The target is a four helix bundle protein from Bacteroidota.

Target sequence: MDEFSFKNLVVWQKAMDFADECLQITEAIKGHFRLCEQLESCSCSVPQNIAEGKGRFSNKDFVRFLHFARGSLFEAITVLNIFFRRGYIQKSKLDLLELKSMEILKMLNALITSKR

Starting minibinder: GLEAALARAIAEAREISPLFGLLVRLAIRRARRRELAEPALPIFQDFVESLRRAPESEELAVNRAFRARFQDFLRRNS

Folding the sequences together gives this model.
Amino acid sequence: MDEFSFKNLVVWQKAMDFADECLQITEAIKGHFRLCEQLESCSCSVPQNIAEGKGRFSNKDFVRFLHFARGSLFEAITVLNIFFRRGYIQKSKLDLLELKSMEILKMLNALITSKR
Amino acid sequence: GLEAALARAIAEAREISPLFGLLVRLAIRRARRRELAEPALPIFQDFVESLRRAPESEELAVNRAFRARFQDFLRRNS
């Protein structure tokens, strides 16, 4: 059972790392609650949607949640670019997170293709 | 106190799964911003207790119930 849980998916593990790093960023920011809540929500939605999709028996439902996760990932990157433009994070941090997000995106797309 | 209880809820949820630790941490931040952390504490404690009692196959259902309860709590206190 644990061998087939969402916990063993590499994409979920990487999405967890991404979300945790986004939370560390917002925890260091004073104020700007709307932007911070947006990043927190969309970044945590990535691993959450992967988990919800894996918990479904239908490949159709799994793919639907993987698309939700992909959408949340794009939203997170958009907000991180806004954070960079406002000076909340440095370019090196943005570049690293974008690199991690590209890896997650490739894994999401591969899963979506494999489950169709 | 409140801070120790909140930290314990995060740690206990994380012990079950990093996902649930992350989600409790997120919910606590949302409650703090609204000055609702103390009245929200029972919601977090009940979530952890429900996770502890549930088999792994029911954990996502427990999480869905927690999210619904917390969303309703925020709505009622907005």

Every structure and change in binding described here is computed, not measured.

Following the replacements Leu19 to Lys and Glu56 to Asn, how does the binder compare with the starting design, our first baseline? It is predicted to bind far worse. Leu19, in the binder's second helix, rests against target Phe6, Trp12 and Met16, while Glu56, in its fourth, forms a salt bridge with target Lys7. The variant cannot be placed reliably on the target. Pushing a charge into that hydrophobic patch is a plausible cause, though the two replacements cannot be judged separately.

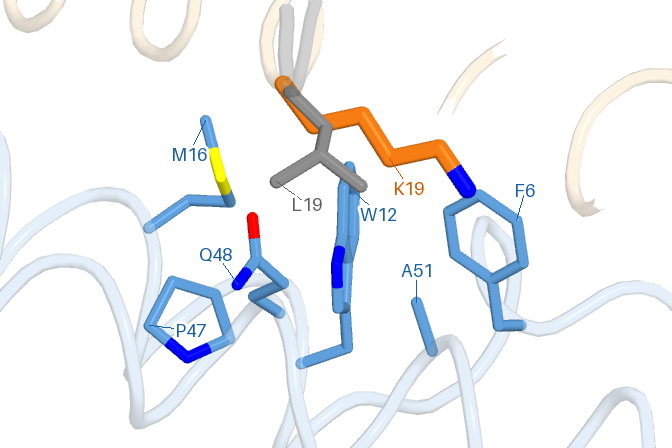
Leu19 to Lys, overlaid on the earlier pose, with the old side chain gray, the new one orange and target residues, including Phe6, Trp12 and Met16, blue. Dashes in these pictures mark polar contacts in a single prediction; the text goes by what most predictions agree on, which may be fewer bonds.

Suppose the fourth helix carries Glu56 to Leu and Arg64 to Lys. Is this a poorer binder? Yes, the prediction is poorer, and the baseline stays. Leu56 gives up the salt bridge to target Lys7 and only grazes target Phe4. Lys64 keeps its positive charge but loses the packing and salt bridge that arginine makes with target Glu52. Binder Leu60 also slips off target Phe6. These losses seem to outweigh any relief from like-charge repulsion near target Asp2 and Arg56.

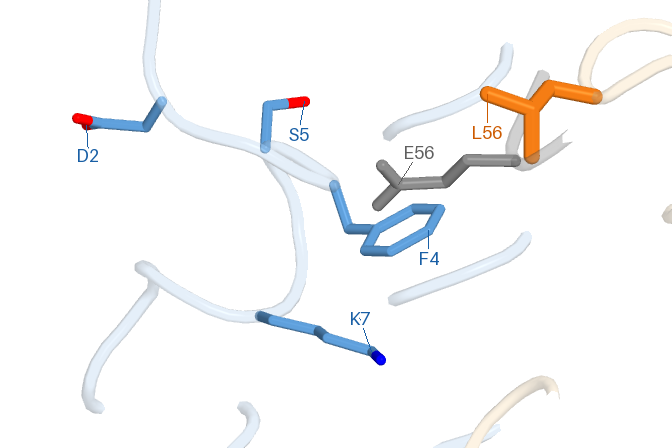
Glu56 to Leu, beside target Asp2, Phe4 and Lys7.

With Asn63 to Leu, is binding increased, decreased or unchanged? It is computed to be essentially unchanged, and the replacement is not kept. Asn63, in the fourth helix, only brushes target Gln48 and Glu52, and leucine just reaches the former. Elsewhere, binder Arg29 gains hydrogen bonds and a salt bridge while binder Arg25 and Arg67 lose salt bridges, shifts that may cancel.

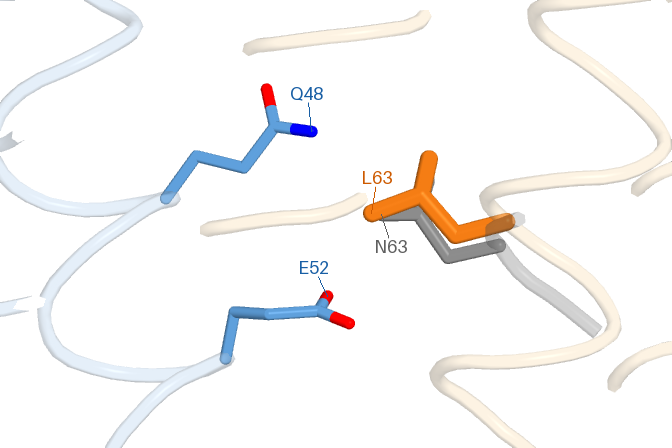
Asn63 to Leu, near target Gln48 and Glu52.

Does Arg34 to His, late in the second helix, help or hurt? It hurts predicted binding, so arginine stays. Arg34 pairs with the negative charge of target Glu37, whereas histidine, shorter and mostly neutral, finds no lasting partner. The salt bridge from binder Arg67 to target Glu52 also disappears. Position 34 probably needs both reach and positive charge.

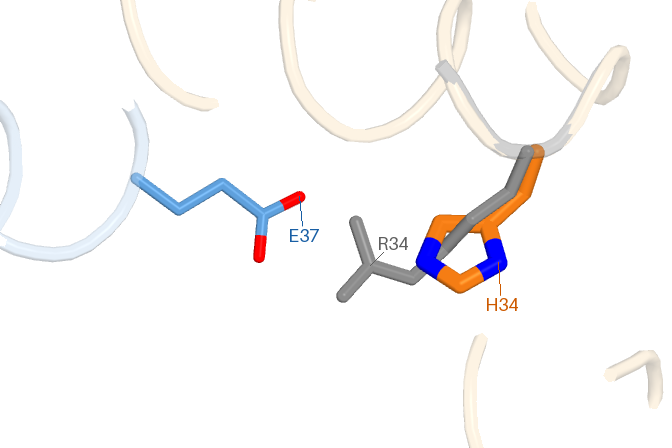
Arg34 to His, with target Glu37.

After Leu19 to Arg alone, how does the binder compare with the baseline? Its modelled binding is far worse, and the variant is dropped. Leucine's fit against target Phe6, Trp12 and Met16 gives way to a complex with no dependable arrangement. With nothing else changed, this supports the inference that the patch rejects a positive charge, which is costly to strip of water.

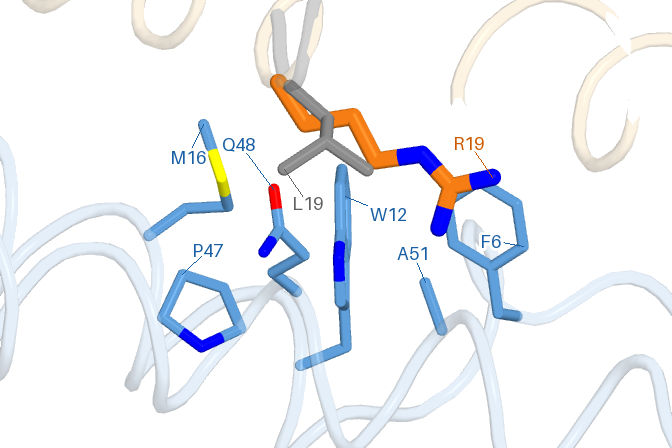
Leu19 to Arg, overlaid on the earlier pose among target Phe6, Trp12 and Met16.

Suppose Leu26 changes to Tyr, midway along the second helix. Does the binder become poorer? No, it is predicted to be far better, and this variant becomes the baseline. Leucine lies against target Glu40 and Cys44, and tyrosine covers both plus target Ser41. Binder Leu22 also gains contact with target Ala19, although binder Leu19 loses target Phe6. The broad ring probably fills this surface more fully, with a hydroxyl that suits its partly polar character.

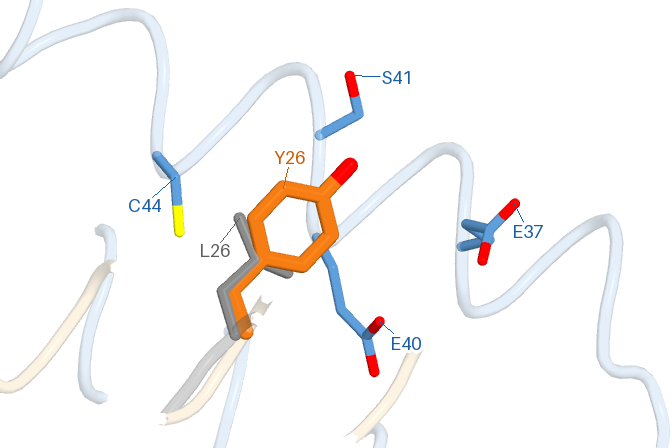
Leu26 to Tyr, with target Glu37, Glu40, Ser41 and Cys44.

Do Arg30 to Lys and Glu59 to His together raise binding, lower it or leave it alone? They raise it in the prediction, and both join Tyr26 in the baseline. In the second helix, Lys30 still leans on target Glu37 but lacks arginine's salt bridge to it. In the fourth, His59 abandons glutamate's salt bridge to target Lys7. The contacts do not explain the gain, and neither replacement can take sole credit.

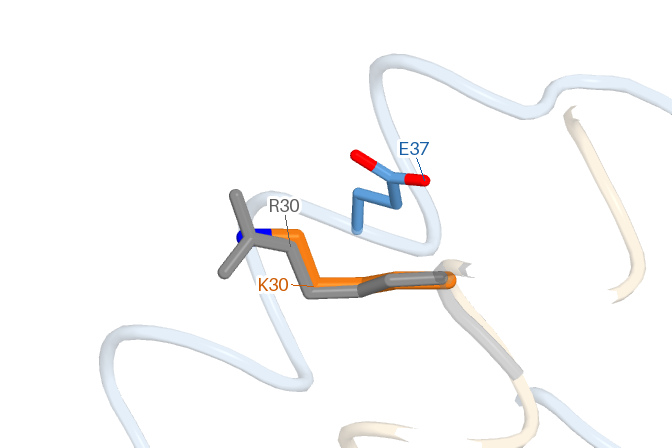
Arg30 to Lys, beside target Glu37.

Does combining Pro18 to Leu with Arg33 to Ser help or hurt? It hurts predicted binding greatly, and neither is kept. Pro18, at the start of the second helix, lightly touches target Trp12 and Met16. Arg33, near the other end, lies against target Phe33 and Glu37 and forms salt bridges with target Glu37 and Glu40. The variant has no trustworthy placement. Serine is probably too short to do arginine's work and lacks its charge, but losing proline may matter too.

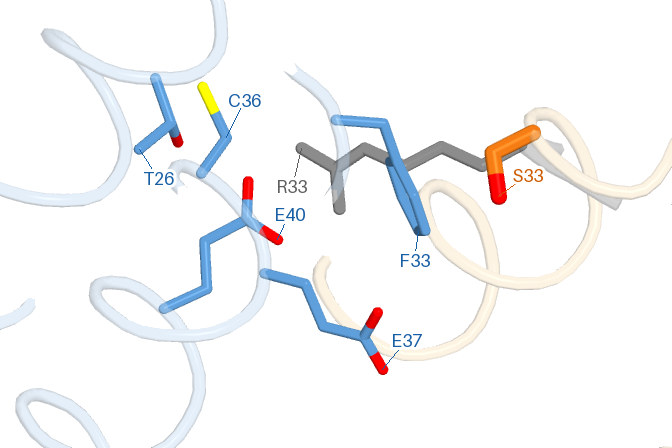
Arg33 to Ser, with target Phe33, Glu37 and Glu40.

With Pro18 to Leu and Arg29 to Thr, how does the binder fare against the baseline? It is expected to bind far worse, so the baseline holds. Leu18 skims target Trp12 and Met16 much as proline does. Arg29, in the second helix, hydrogen bonds to the backbone of target Thr26, packs against target Glu27 and Glu40, and pairs with the latter's charge. Threonine hardly reaches those glutamates. That loss is a likely cause, though Leu18, shared with the previous variant, remains a suspect.

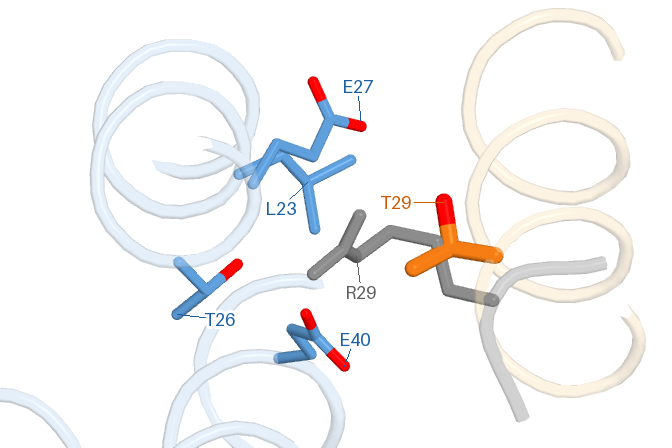
Arg29 to Thr, near target Thr26, Glu27 and Glu40.

If Leu22 changes to Pro, is the result a poorer binder? Yes, a far poorer one by prediction, and leucine stays. From the second helix, Leu22 nestles among target Met16, Ala19, Leu23 and Cys44. With proline, no convincing complex emerges. Proline has less reach and cannot donate a backbone hydrogen bond, so it may spoil both the packing and the helix.

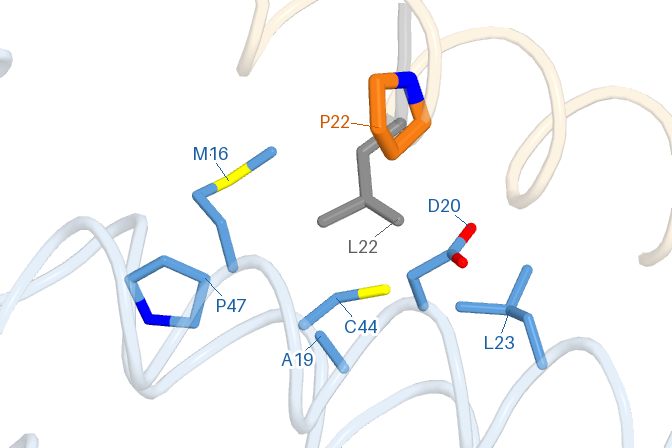
Leu22 to Pro, overlaid on the earlier pose among target Met16, Ala19, Leu23 and Cys44.

Is binding increased, decreased or unchanged by Leu23 to Lys with Glu35 to Gly? Computed binding decreases sharply, and both are discarded. Binder Leu23, in the second helix, sits against target Gln48, which lysine scarcely meets. Binder Leu22, Tyr26 and Arg67 also lose packing with target Ala19, Cys44 and Gln48, respectively. Position 35, in a binder loop, has no stable contact before or after. Either the new charge or a looser loop could be unsettling the interface.

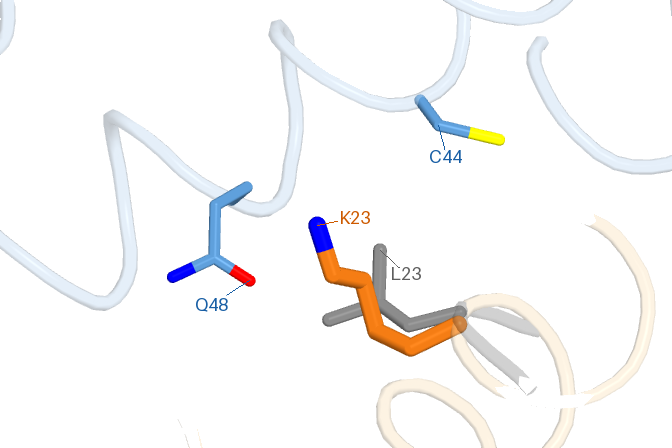
Leu23 to Lys, beside target Cys44 and Gln48.

Does Lys30 to Arg, together with Phe44 to Tyr, help or hurt? The pair hurts modelled binding and is not adopted. Either side chain at position 30 rests on target Glu37, and neither ring at position 44, in the binder's third helix, engages the target. Binder Glu56 loses contact with target Phe4. The contacts at the replaced positions offer no explanation, and the blame cannot be divided.

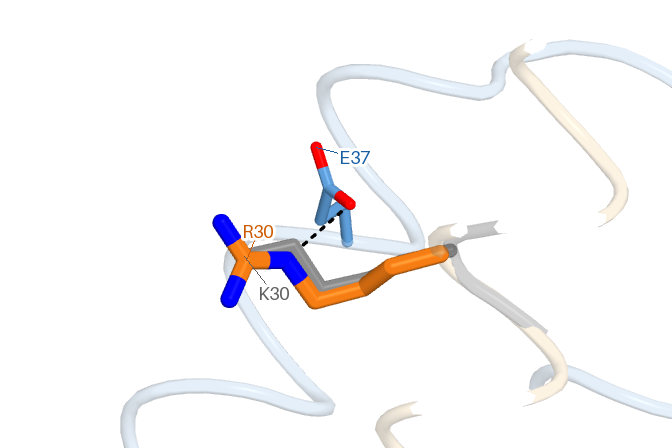
Lys30 to Arg, with target Glu37.

Following Ser17 to Asn, how does the binder compare with the baseline? It is predicted to bind better, and Asn17 is carried forward. In the loop before the second helix, serine only grazes target Lys7, while asparagine also brushes target Phe6 and Trp12. The larger polar side chain may cover the edge of the hydrophobic patch better, though such light contacts make this tentative.

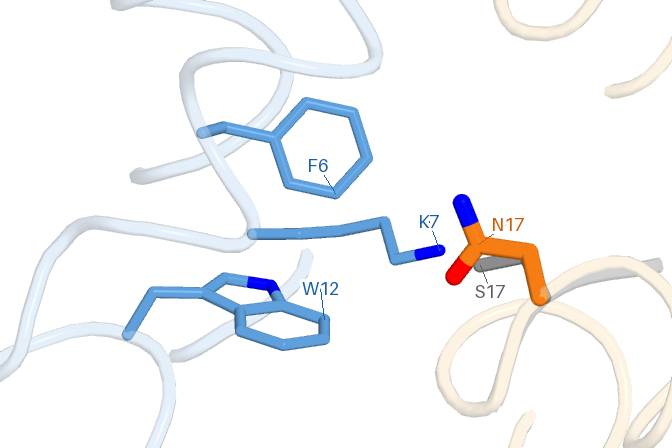
Ser17 to Asn, near target Phe6, Lys7 and Trp12.

Suppose the binder carries Leu22 to Gln. Does it bind more poorly? Yes, far more poorly in the prediction, and the baseline stands. Leucine's contacts with target Met16, Ala19, Leu23 and Cys44 give way to an uncertain placement. Glutamine is comfortable in helices, so this result points to a need for hydrophobic packing here, beyond an intact backbone.

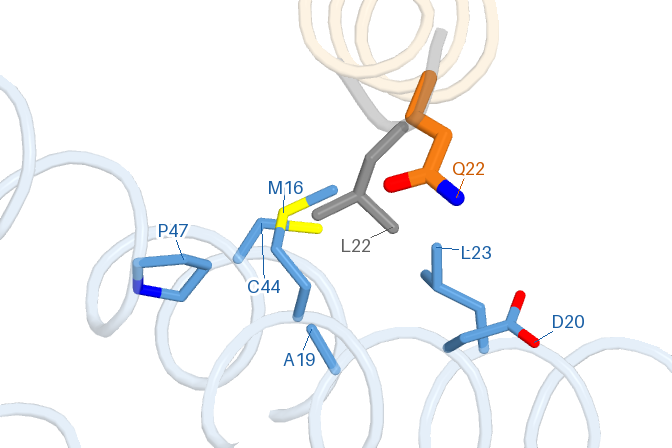
Leu22 to Gln, overlaid on the earlier pose beside target Met16, Ala19, Leu23 and Cys44.

Does Arg33 to Pro increase binding, decrease it or leave it unchanged? It greatly decreases predicted binding and is rejected. Proline keeps none of arginine's contacts with target Phe33, Glu37 and Glu40, and binder Lys30 comes away from target Glu37 as well. The missing salt bridges and a distorted helix could both contribute.

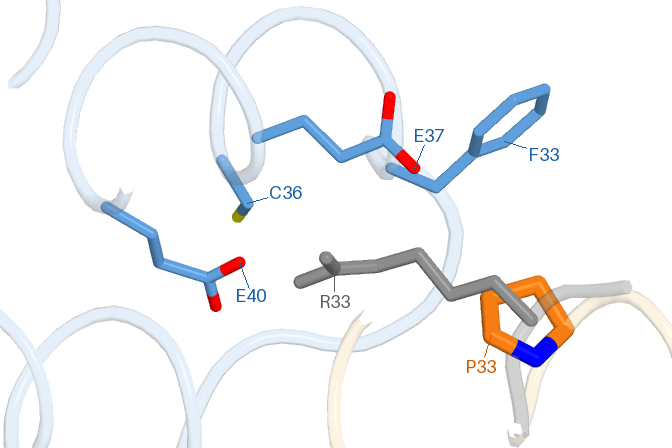
Arg33 to Pro, with target Phe33, Cys36, Glu37 and Glu40.

Does Glu58 to Ala help or hurt? Neither, as computed binding is about the same, and the baseline keeps glutamate. This position in the fourth helix makes no persistent contact with the target in either form. Alanine also suits a helix, so there is probably little to disturb.

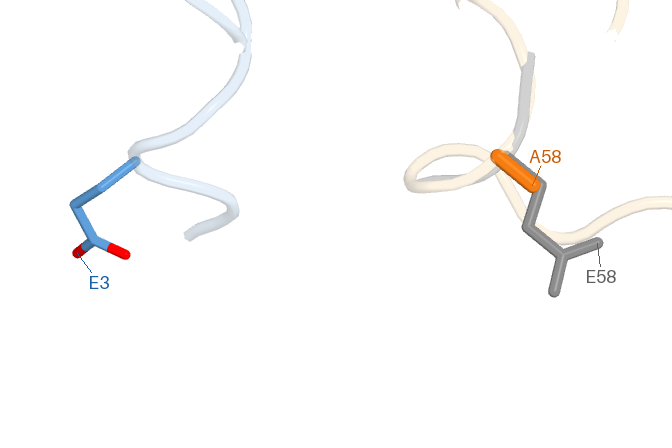
Glu58 to Ala, with target Glu3.

After Arg67 to Gln, how does the binder measure up to the baseline? It is expected to bind comparably, and arginine is retained. In the starting design, this fourth-helix arginine forms a salt bridge with target Glu52, but in the current baseline it merely skims target Gln48. Glutamine loses that touch, apparently at little cost. A residue's role can shift as the design around it changes.

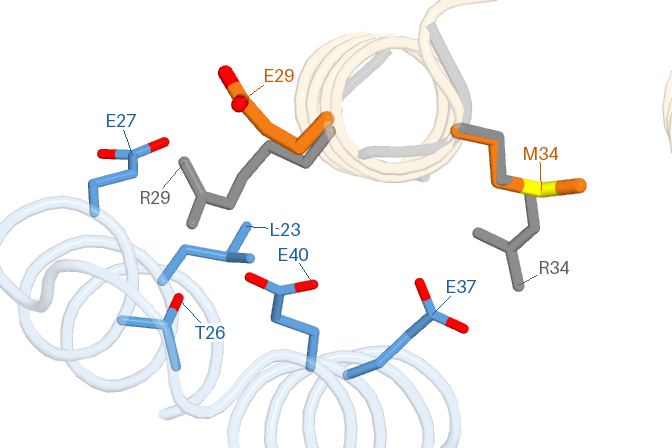
Arg67 to Gln, with target Gln48.

Suppose Arg29 to Glu and Arg34 to Met are both present. Is the binder poorer? Yes, it is predicted to be far poorer, and neither is kept. The baseline arginines form salt bridges with target Glu40 and Glu37, respectively, whereas the variant finds no reliable position. Glutamate would face an acidic surface that probably repels it, and methionine has no charge to pair, though their separate effects are unknown.

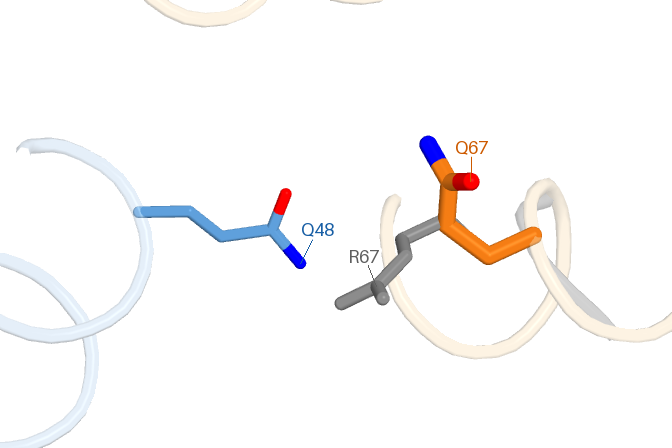
Arg29 to Glu and Arg34 to Met, overlaid on the earlier pose near target Glu27, Glu37 and Glu40.

With Leu22 to Glu, is binding increased, decreased or unchanged? Modelled binding falls steeply, so leucine remains. Its snug fit among target Met16, Ala19, Leu23 and Cys44 is replaced by no credible complex. As with glutamine, a polar group seems unsuited to this pocket, and a negative charge near target Asp20 may add to the cost.

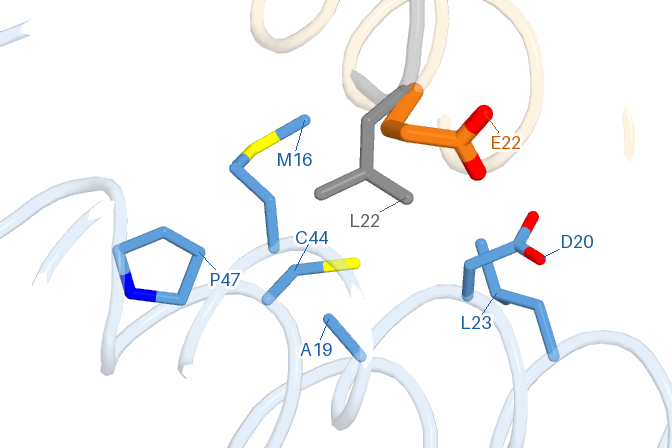
Leu22 to Glu, overlaid on the earlier pose among target Met16, Ala19, Asp20, Leu23 and Cys44.

The best design overall carries Ser17 to Asn, Leu26 to Tyr, Arg30 to Lys and Glu59 to His. It is predicted to bind far better than the starting design, with a confidently modelled interface.

Final sequence: GLEAALARAIAEAREINPLFGLLVRYAIRKARRRELAEPALPIFQDFVESLRRAPESEHLAVNRAFRARFQDFLRRNS

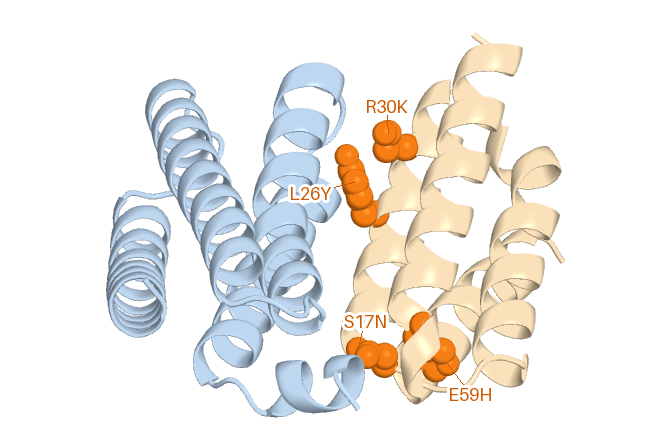
The whole final complex, with the target pale blue, the binder pale orange and the side chains that differ from the start as orange spheres.

The predictions favor a binder whose second helix carries most of the interface, hydrophobic at one end and positively charged at the other. In the final design, binder Leu19 meets target Phe6, Met16 and Pro47, binder Leu22 sits among target Met16, Ala19, Leu23 and Cys44, and binder Leu23 rests on target Gln48. In the middle, tyrosine at position 26 spans target Glu40, Ser41 and Cys44 and brings the largest predicted gain. Binder Arg25, Arg29, Arg33 and Arg34 supply long, positive side chains for the target's acidic Asp20, Glu27, Glu37 and Glu40.

Around that core, the predictions favor asparagine at binder position 17, and Lys30 with His59 as a pair. The fourth helix adds Leu60 against target Phe6 and Ala51, and Arg64 against target Glu52, while its positions 58, 63 and 67 tolerate the replacements tried. What the predictions disfavor in the binder is positive charge at 19, polar or acidic side chains at 22, proline at 22 or 33, and giving up the arginines that reach the target's acidic patch.